Student: How does a nanobody grip a surface where greasy side chains lie among charges and exposed backbone? The target is a HicA family toxin from a type II toxin-antitoxin system.

Target sequence: MGALSNVSIAQFRAVLTMLGLRCVRTKGGHEAWQEEGMFRPVIFQTHVDPVPEFIIRSNIRTLGITREEFIRLLNS

Starting nanobody: QVQLVESGGGLVQAGGSLRLSCAASGFNVEFMSMAWFRRAPGKEREFVAYIKRLSTTTEYTDSVKGRFTISRDHAKNTVSLQMNSLRPEDTAVYYCAKLPVSNPREANYWGQGTRVTVSA

Predicted starting complex, target first:
């Protein structure tokens, strides 16, 4: 489905914030977002807007949430 | 900042009921998996009940199944543990816990606990 094809950087940051993550590092045009207890951070480029869909899918996997859960958060 | 504050503990006779409440701040309880743990005198903290983020899916330790119910109240941003048919062995300090969003093995935030004493 194309439901993830138009997610802005602002929307993505908002979802990460709702999930309790915070930006822990900015380097080389990338942000890394994490919360205590995560094995590895969510990472994305800050100058590519909207966020490419494959980056969203990869980070959903890193977050351990489903596509449906992510969409519910986007619409919150 | 994440804070969890438990309440509702007290002294109750065996066979009685108590409802514990966990007030959360700094996050939305709907979006996080939440759990209750307990620590009896002289013992290690043990898992009691779990409720999955964005879901009504729950899990319980065997000794409380059918007696305890975990639930979430989105409007109050609270998680509750309804404890029925209480037994002396349920005596413990009960802790509310938040789990990280990714599949970690332990809670990353804990409340201070609320004491439950079940008398014969």
């Amino acid at each position: 489905m194309g439901a993830l094809s138009n997610v802005s950087i602002a929307q993505f940051r908002a979802v990460l914030t709702m999930l309790g993550l915070r930006c822990v590092r900015t380097k080389g045009g990338h942000e890394a977002w994490q919360e205590e207890g995560m094995f590895r951070p969510v990472i994305f480029q800050t100058h590519v807007d909207p966020v490419p869909e494959f980056i969203i899918r990869s980070n959903i996997r890193t977050l351990g949430i489903t596509r449906e859960e992510f969409i519910r958060l986007l619409n919150s | 900042q994440v804070q969890l504050v438990e309440s509702g503990g007290g002294l109750v006779q065996a066979g009685g009921s108590l409802r514990l409440s966990c007030a959360a701040s700094g996050f939305n309880v709907e979006f996080m998996s939440m759990a209750w743990f307990r620590r009896a005198p002289g013992k290690e903290r043990e898992f009691v009940a779990y409720i999955k983020r964005l879901s009504t899916t729950t899990e319980y330790t065997d000794s409380v199944k059918g007696r305890f119910t975990i639930s979430r109240d989105h409007a109050k941003n609270t998680v509750s543990l309804q404890m029925n048919s209480l037994r002396p062995e349920d005596t413990a300090v009960y802790y509310c816990a938040k789990l990280p969003v990714s599949n970690p093995r332990e809670a990353n935030y804990w409340g201070q606990g609320t004491r439950v004493t079940v008398s014969a």

Tutor: It has to cover the nonpolar parts while giving any polar groups it buries a partner. All structures and binding outcomes here are computed, with nothing measured. Numbering runs sequentially along each chain, without an antibody scheme. Each variant mutates the nanobody and is compared with the working design, the best so far.

Student: What does threonine 57 to aspartate do? This CDR2 residue has no lasting target contact.

Tutor: Predicted binding is essentially unchanged. Aspartate finds no partner either, and threonine stays.

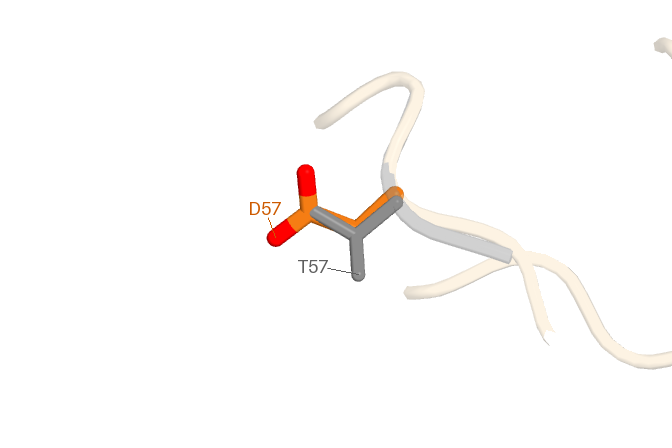
Threonine 57 to aspartate, old side chain gray and new orange, with no target residue (blue in other close-ups) near enough to draw. Dashes in these pictures mark polar contacts in a single prediction; some don't hold up in repeat predictions, and the text doesn't count them.

Student: And phenylalanine 31 to isoleucine with arginine 105 to lysine? Phe31 in CDR1 rests against target Met18 and Leu73, while Arg105 in CDR3 grazes target Phe39.

Tutor: Predicted binding is weaker, and no reliable complex emerges. Isoleucine may cover that nonpolar patch less well than a ring, though either mutation could be responsible.

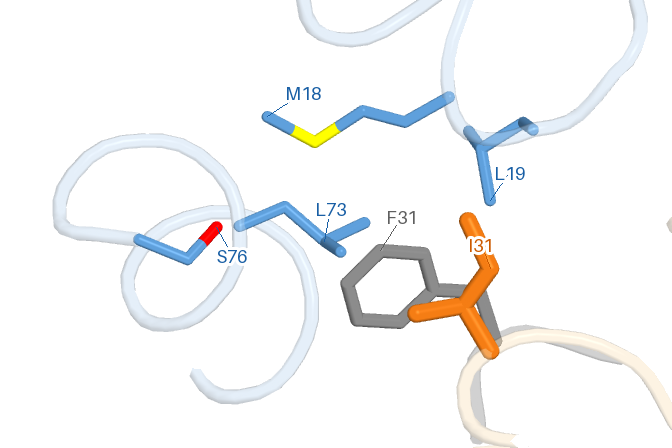
Phenylalanine 31 to isoleucine, beside target Met18, Leu19 and Leu73.

Student: What about threonine 56 to aspartate, where threonine holds no steady contact?

Tutor: The predicted effect is neutral, probably because aspartate also stays clear of the target. It is not kept.

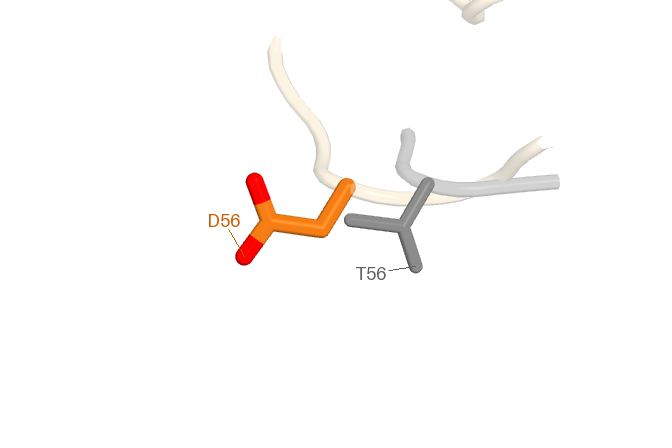
Threonine 56 to aspartate, with no target residue nearby.

Student: Suppose we pair phenylalanine 31 to serine with asparagine 103 to lysine. The ring meets target Met18 and Leu73, and the asparagine brushes target Phe39.

Tutor: By the model, this variant is less likely to bind, and its placement is uncertain. Small, polar serine plausibly leaves the patch uncovered, but the lysine may contribute.

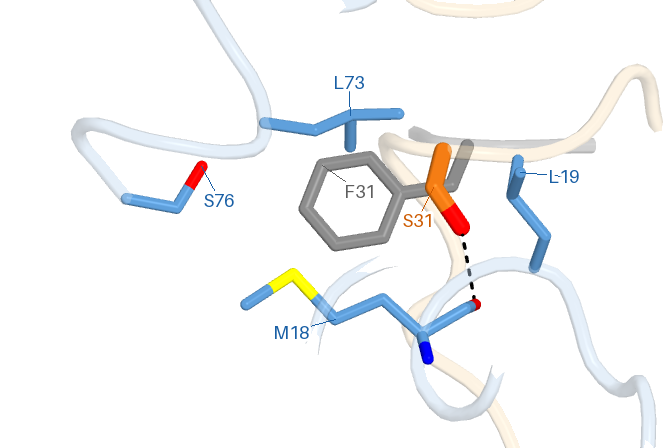
Phenylalanine 31 to serine, beside target Met18, Leu19 and Leu73.

Student: What of arginine 53 to serine with asparagine 108 to tyrosine? Arg53 touches target Ile65, pairs with Glu69 and hydrogen-bonds to the Gly64 backbone. Asn108 hydrogen-bonds to target Glu35 and the Glu36 backbone.

Tutor: Predicted binding is much weaker, with no dependable pose. Disturbing two polar networks together probably explains it, though their shares cannot be separated.

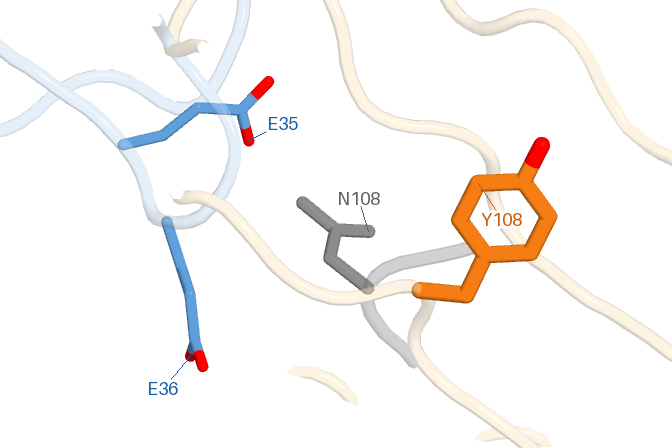
Asparagine 108 to tyrosine, overlaid on the earlier pose near target Glu35 and Glu36.

Student: And glutamate 30 to aspartate with threonine 56 to aspartate? Glu30 forms a salt bridge with target Arg72, while Thr56 has no partner.

Tutor: Predicted binding holds level, so the working design stands. Neither aspartate makes a lasting contact, which suggests that the bridge adds little.

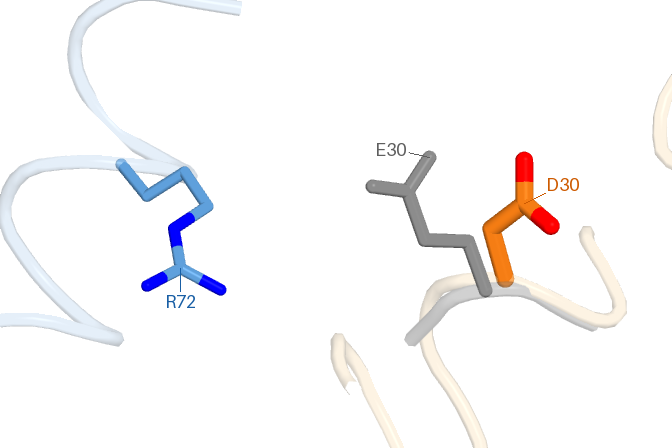
Glutamate 30 to aspartate, near target Arg72.

Student: How about arginine 53 to threonine with leucine 54 to glutamate? Arg53 engages target Gly64, Ile65 and Glu69. Leu54 lies against target Glu69 and Arg72, its backbone hydrogen-bonding to the latter.

Tutor: The predicted effect is strongly negative, and the model cannot place the nanobody confidently. Removing a positive charge and adding a negative one beside target Glu69 likely turns attraction into repulsion.

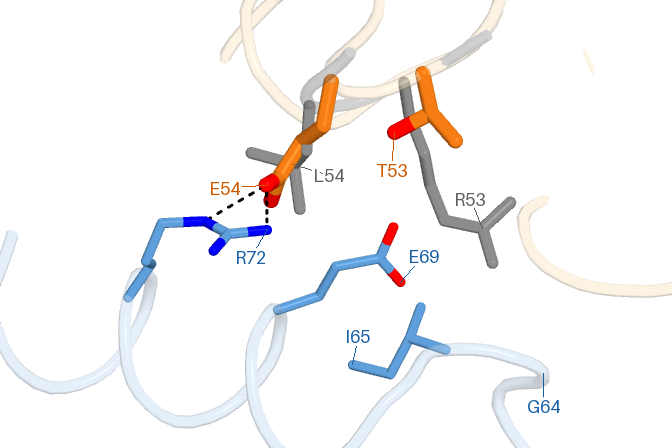
Arginine 53 to threonine and leucine 54 to glutamate, with target Gly64, Ile65, Glu69 and Arg72.

Student: What follows from phenylalanine 31 to aspartate with lysine 98 to arginine? Phe31 covers target Met18 and Leu73, and Lys98 in CDR3 pairs with target Glu35.

Tutor: Predicted binding is greatly reduced, leaving no trustworthy pose. Burying a carboxylate against nonpolar side chains is costly, and arginine may fit differently despite keeping the charge.

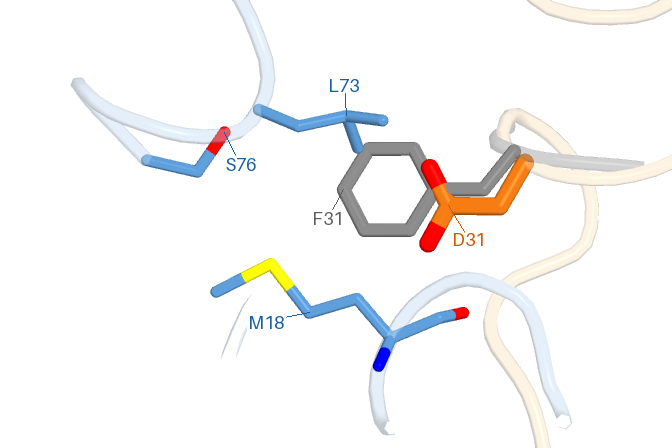
Phenylalanine 31 to aspartate, overlaid on the earlier pose near target Met18, Leu73 and Ser76.

Student: What does serine 102 to aspartate do? This CDR3 serine sits against target Leu63.

Tutor: Predicted binding is stronger, and this becomes the working design. Asp102 lies against target Met38 and Phe39 and hydrogen-bonds to the Phe39 backbone. Carboxylates are good acceptors for backbone NH groups, so it may anchor the loop. Binder Val101 shifts from target Leu19 to Leu21, and binder Asn103 gains a hydrogen bond to the target's Gly37 backbone, although binder Arg53 loses its salt bridge.

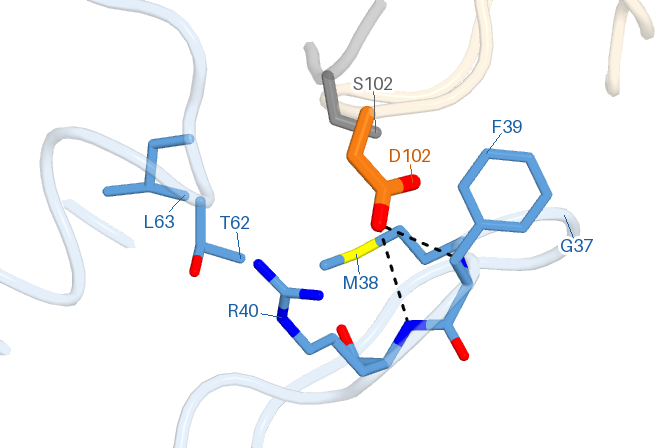
Serine 102 to aspartate, with target Gly37, Met38, Phe39 and Leu63.

Student: And leucine 54 to tyrosine with aspartate 102 to threonine? Leu54 now contacts target Glu69, Arg72 and Leu73, while Asp102 holds target Met38 and Phe39.

Tutor: This variant is far less likely to bind, by the model, which finds no convincing arrangement. Tyrosine may crowd the target helix, threonine may lose the backbone bond, or both.

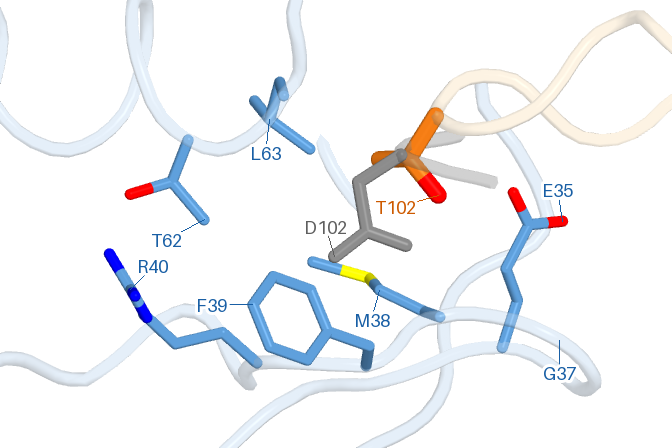
Aspartate 102 to threonine, with target Met38, Phe39, Arg40 and Leu63.

Student: What about asparagine 103 to tyrosine? Asn103 bonds to the target's Gly37 backbone and leans on Phe39.

Tutor: Predicted binding is about the same, and asparagine stays. Tyrosine makes no steady contact, while binder Arg53 regains its bridge to target Glu69. The lost contacts may be minor or compensated.

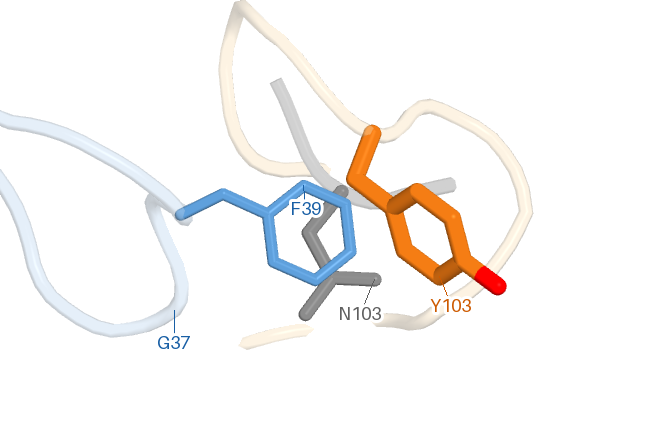
Asparagine 103 to tyrosine, near target Gly37 and Phe39.

Student: Consider proline 100 to alanine with alanine 107 to proline. Pro100 touches target Glu35 and Gly37, while Ala107 has no regular partner.

Tutor: The prediction hardly moves, so neither is kept. Ala100 only skims target Glu35. Other changes may cancel out: binder Tyr109 gains a hydrogen bond to target Glu36, for instance, while binder Val101 leaves target Met38.

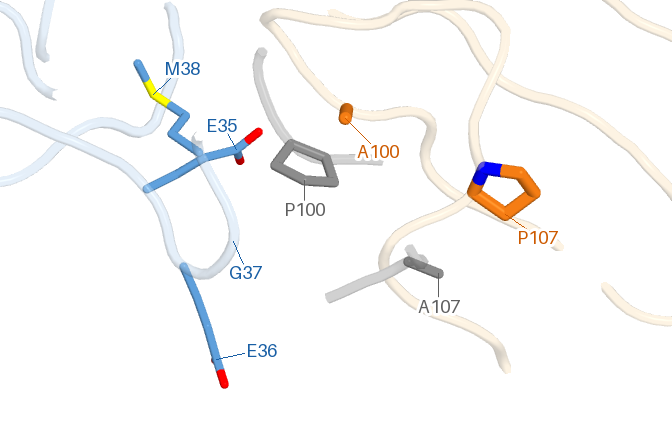
Proline 100 to alanine and alanine 107 to proline, with target Glu35 through Met38.

Student: And glutamate 106 to lysine, at a position without lasting target contact?

Tutor: Predicted binding is effectively unchanged, and glutamate stays. Binder Val101 regains target Leu19, but the lysine finds no partner, which probably explains why reversing the charge matters so little.

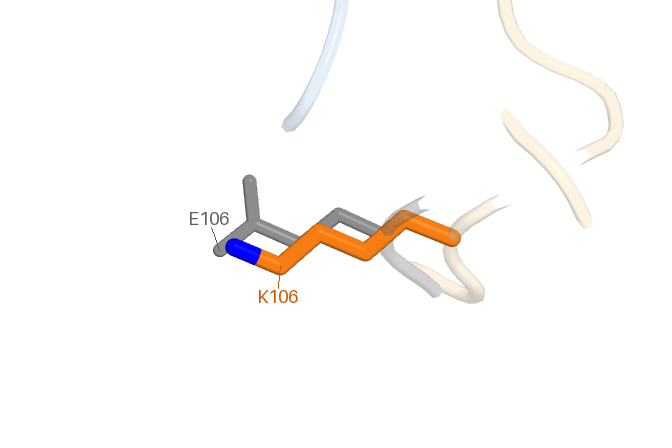
Glutamate 106 to lysine, with no target residue nearby.

Student: How does valine 101 to leucine fare? Val101 nestles among target Leu21, Met38 and Leu63, and its backbone bonds to target Glu35.

Tutor: The predicted effect is negative. Leucine keeps the backbone bond and touches target Leu19 and Leu21, but loses Met38 and Leu63. Compact valine seems to suit this space better.

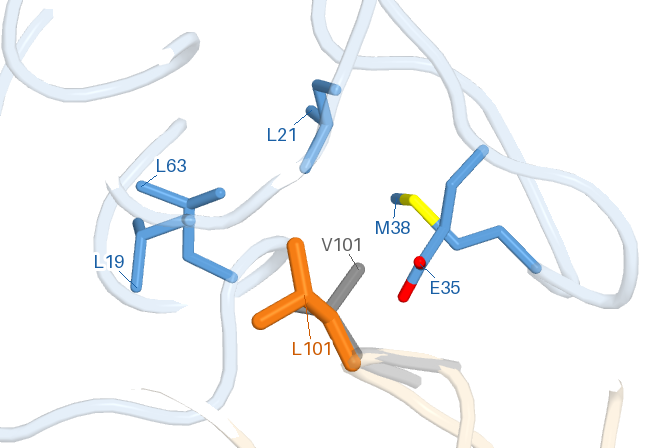
Valine 101 to leucine, among target Leu19, Leu21, Glu35, Met38 and Leu63.

Student: What of lysine 52 to arginine with leucine 54 to isoleucine? Lys52 pairs with target Glu69. Leu54 rests on target Glu69 and Leu73, with a backbone bond to Arg72.

Tutor: Predicted binding is improved, and both enter the working design. Arg52 keeps the salt bridge and adds a hydrogen bond to the target's Gly64 backbone. Ile54 lacks the old backbone bond but fits against target Glu69, Arg72 and Leu73, and binder Arg53 pairs with Glu69 again. Arginine's ability to serve two acceptors may help, as may isoleucine's shape, but neither earns sole credit.

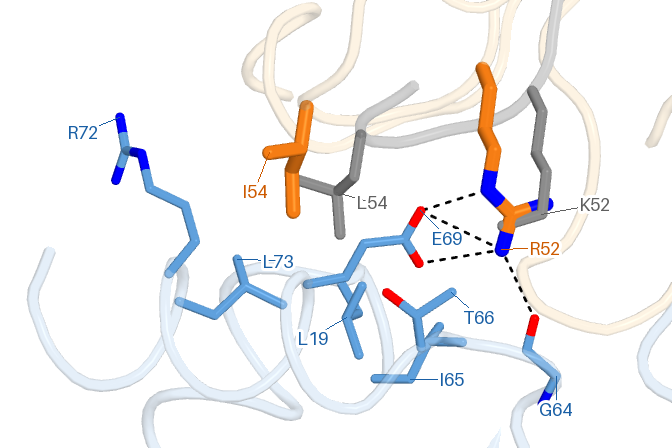
Lysine 52 to arginine and leucine 54 to isoleucine, with target Gly64, Glu69, Arg72 and Leu73.

Student: And lysine 98 to tyrosine? The lysine forms a salt bridge with target Glu35.

Tutor: Predicted binding falls sharply, and no credible complex remains. This lone mutation points to an important charge pair, although tyrosine's bulk could also interfere.

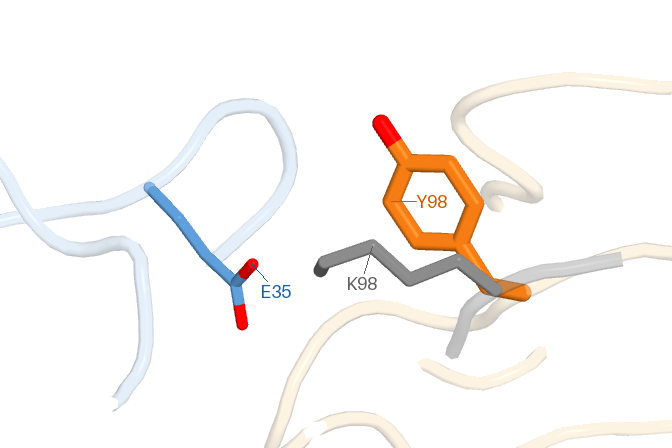
Lysine 98 to tyrosine, near target Glu35.

Student: What does proline 100 to valine do? The proline now rests against target Gly37.

Tutor: The variant is more likely to bind, by the model, and becomes the working design. Val100 reaches target Met38 as well as Gly37, though binder Val101 leaves target Leu19 and binder Asn103 loses its hydrogen bond. Since the alanine variant gave no gain, added nonpolar surface seems a likelier reason than simply removing proline, but that variant carried a second mutation.

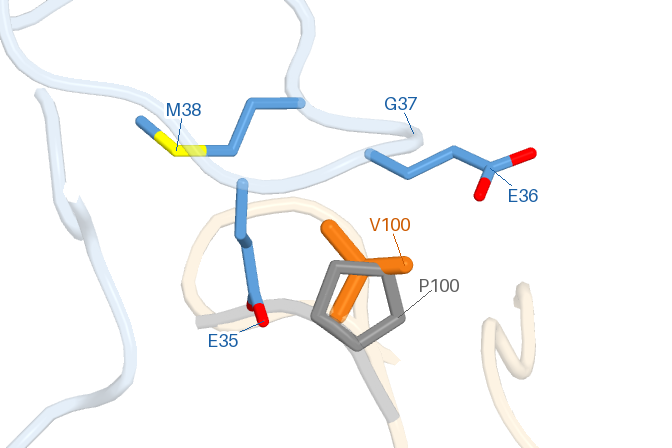
Proline 100 to valine, with target Glu35 through Met38.

Student: How about arginine 52 to histidine? Arg52 links target Glu69 and the Gly64 backbone.

Tutor: Predicted binding is reduced, so arginine stays. Histidine hydrogen-bonds to target Glu69 but loses the salt bridge and backbone bond, probably because it is shorter and mostly neutral.

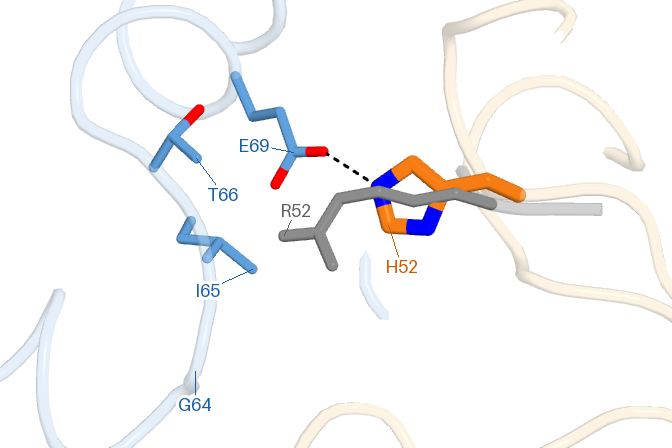
Arginine 52 to histidine, with target Gly64, Ile65, Thr66 and Glu69.

Student: Which design is best overall?

Tutor: The one combining lysine 52 to arginine, leucine 54 to isoleucine, proline 100 to valine and serine 102 to aspartate. Its predicted binding is far stronger than the starting design's, with a confidently modelled interface.

Final sequence: QVQLVESGGGLVQAGGSLRLSCAASGFNVEFMSMAWFRRAPGKEREFVAYIRRISTTTEYTDSVKGRFTISRDHAKNTVSLQMNSLRPEDTAVYYCAKLVVDNPREANYWGQGTRVTVSA

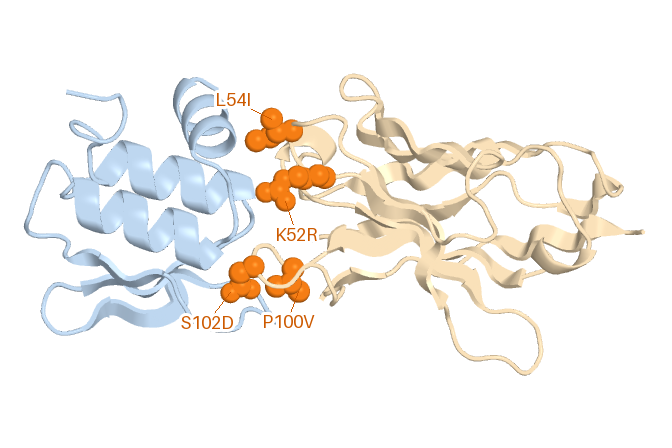
The final complex, target pale blue and binder pale orange, with mutated side chains as orange spheres.

Student: So what does this target want from a binder?

Tutor: The predictions favor positive charges facing its glutamates: binder Lys98 at target Glu35, and binder Arg52 and Arg53 at target Glu69. They favor partners for its backbone too, with binder Asp102, Arg52 and Asn108 meeting target Phe39, Gly64 and Glu36 respectively. Nonpolar contact comes from compact valines at binder positions 100 and 101, isoleucine at 54 and an aromatic ring at 31, though the evidence for 31, 53, 54 and 108 rests on paired mutations.

They disfavor removing those positive charges, enlarging binder Val101 to leucine or, less certainly, putting polar groups at 31 and 54. Changing the charge at binder positions 56, 57 and 106, which make no steady contact, brings no predicted gain.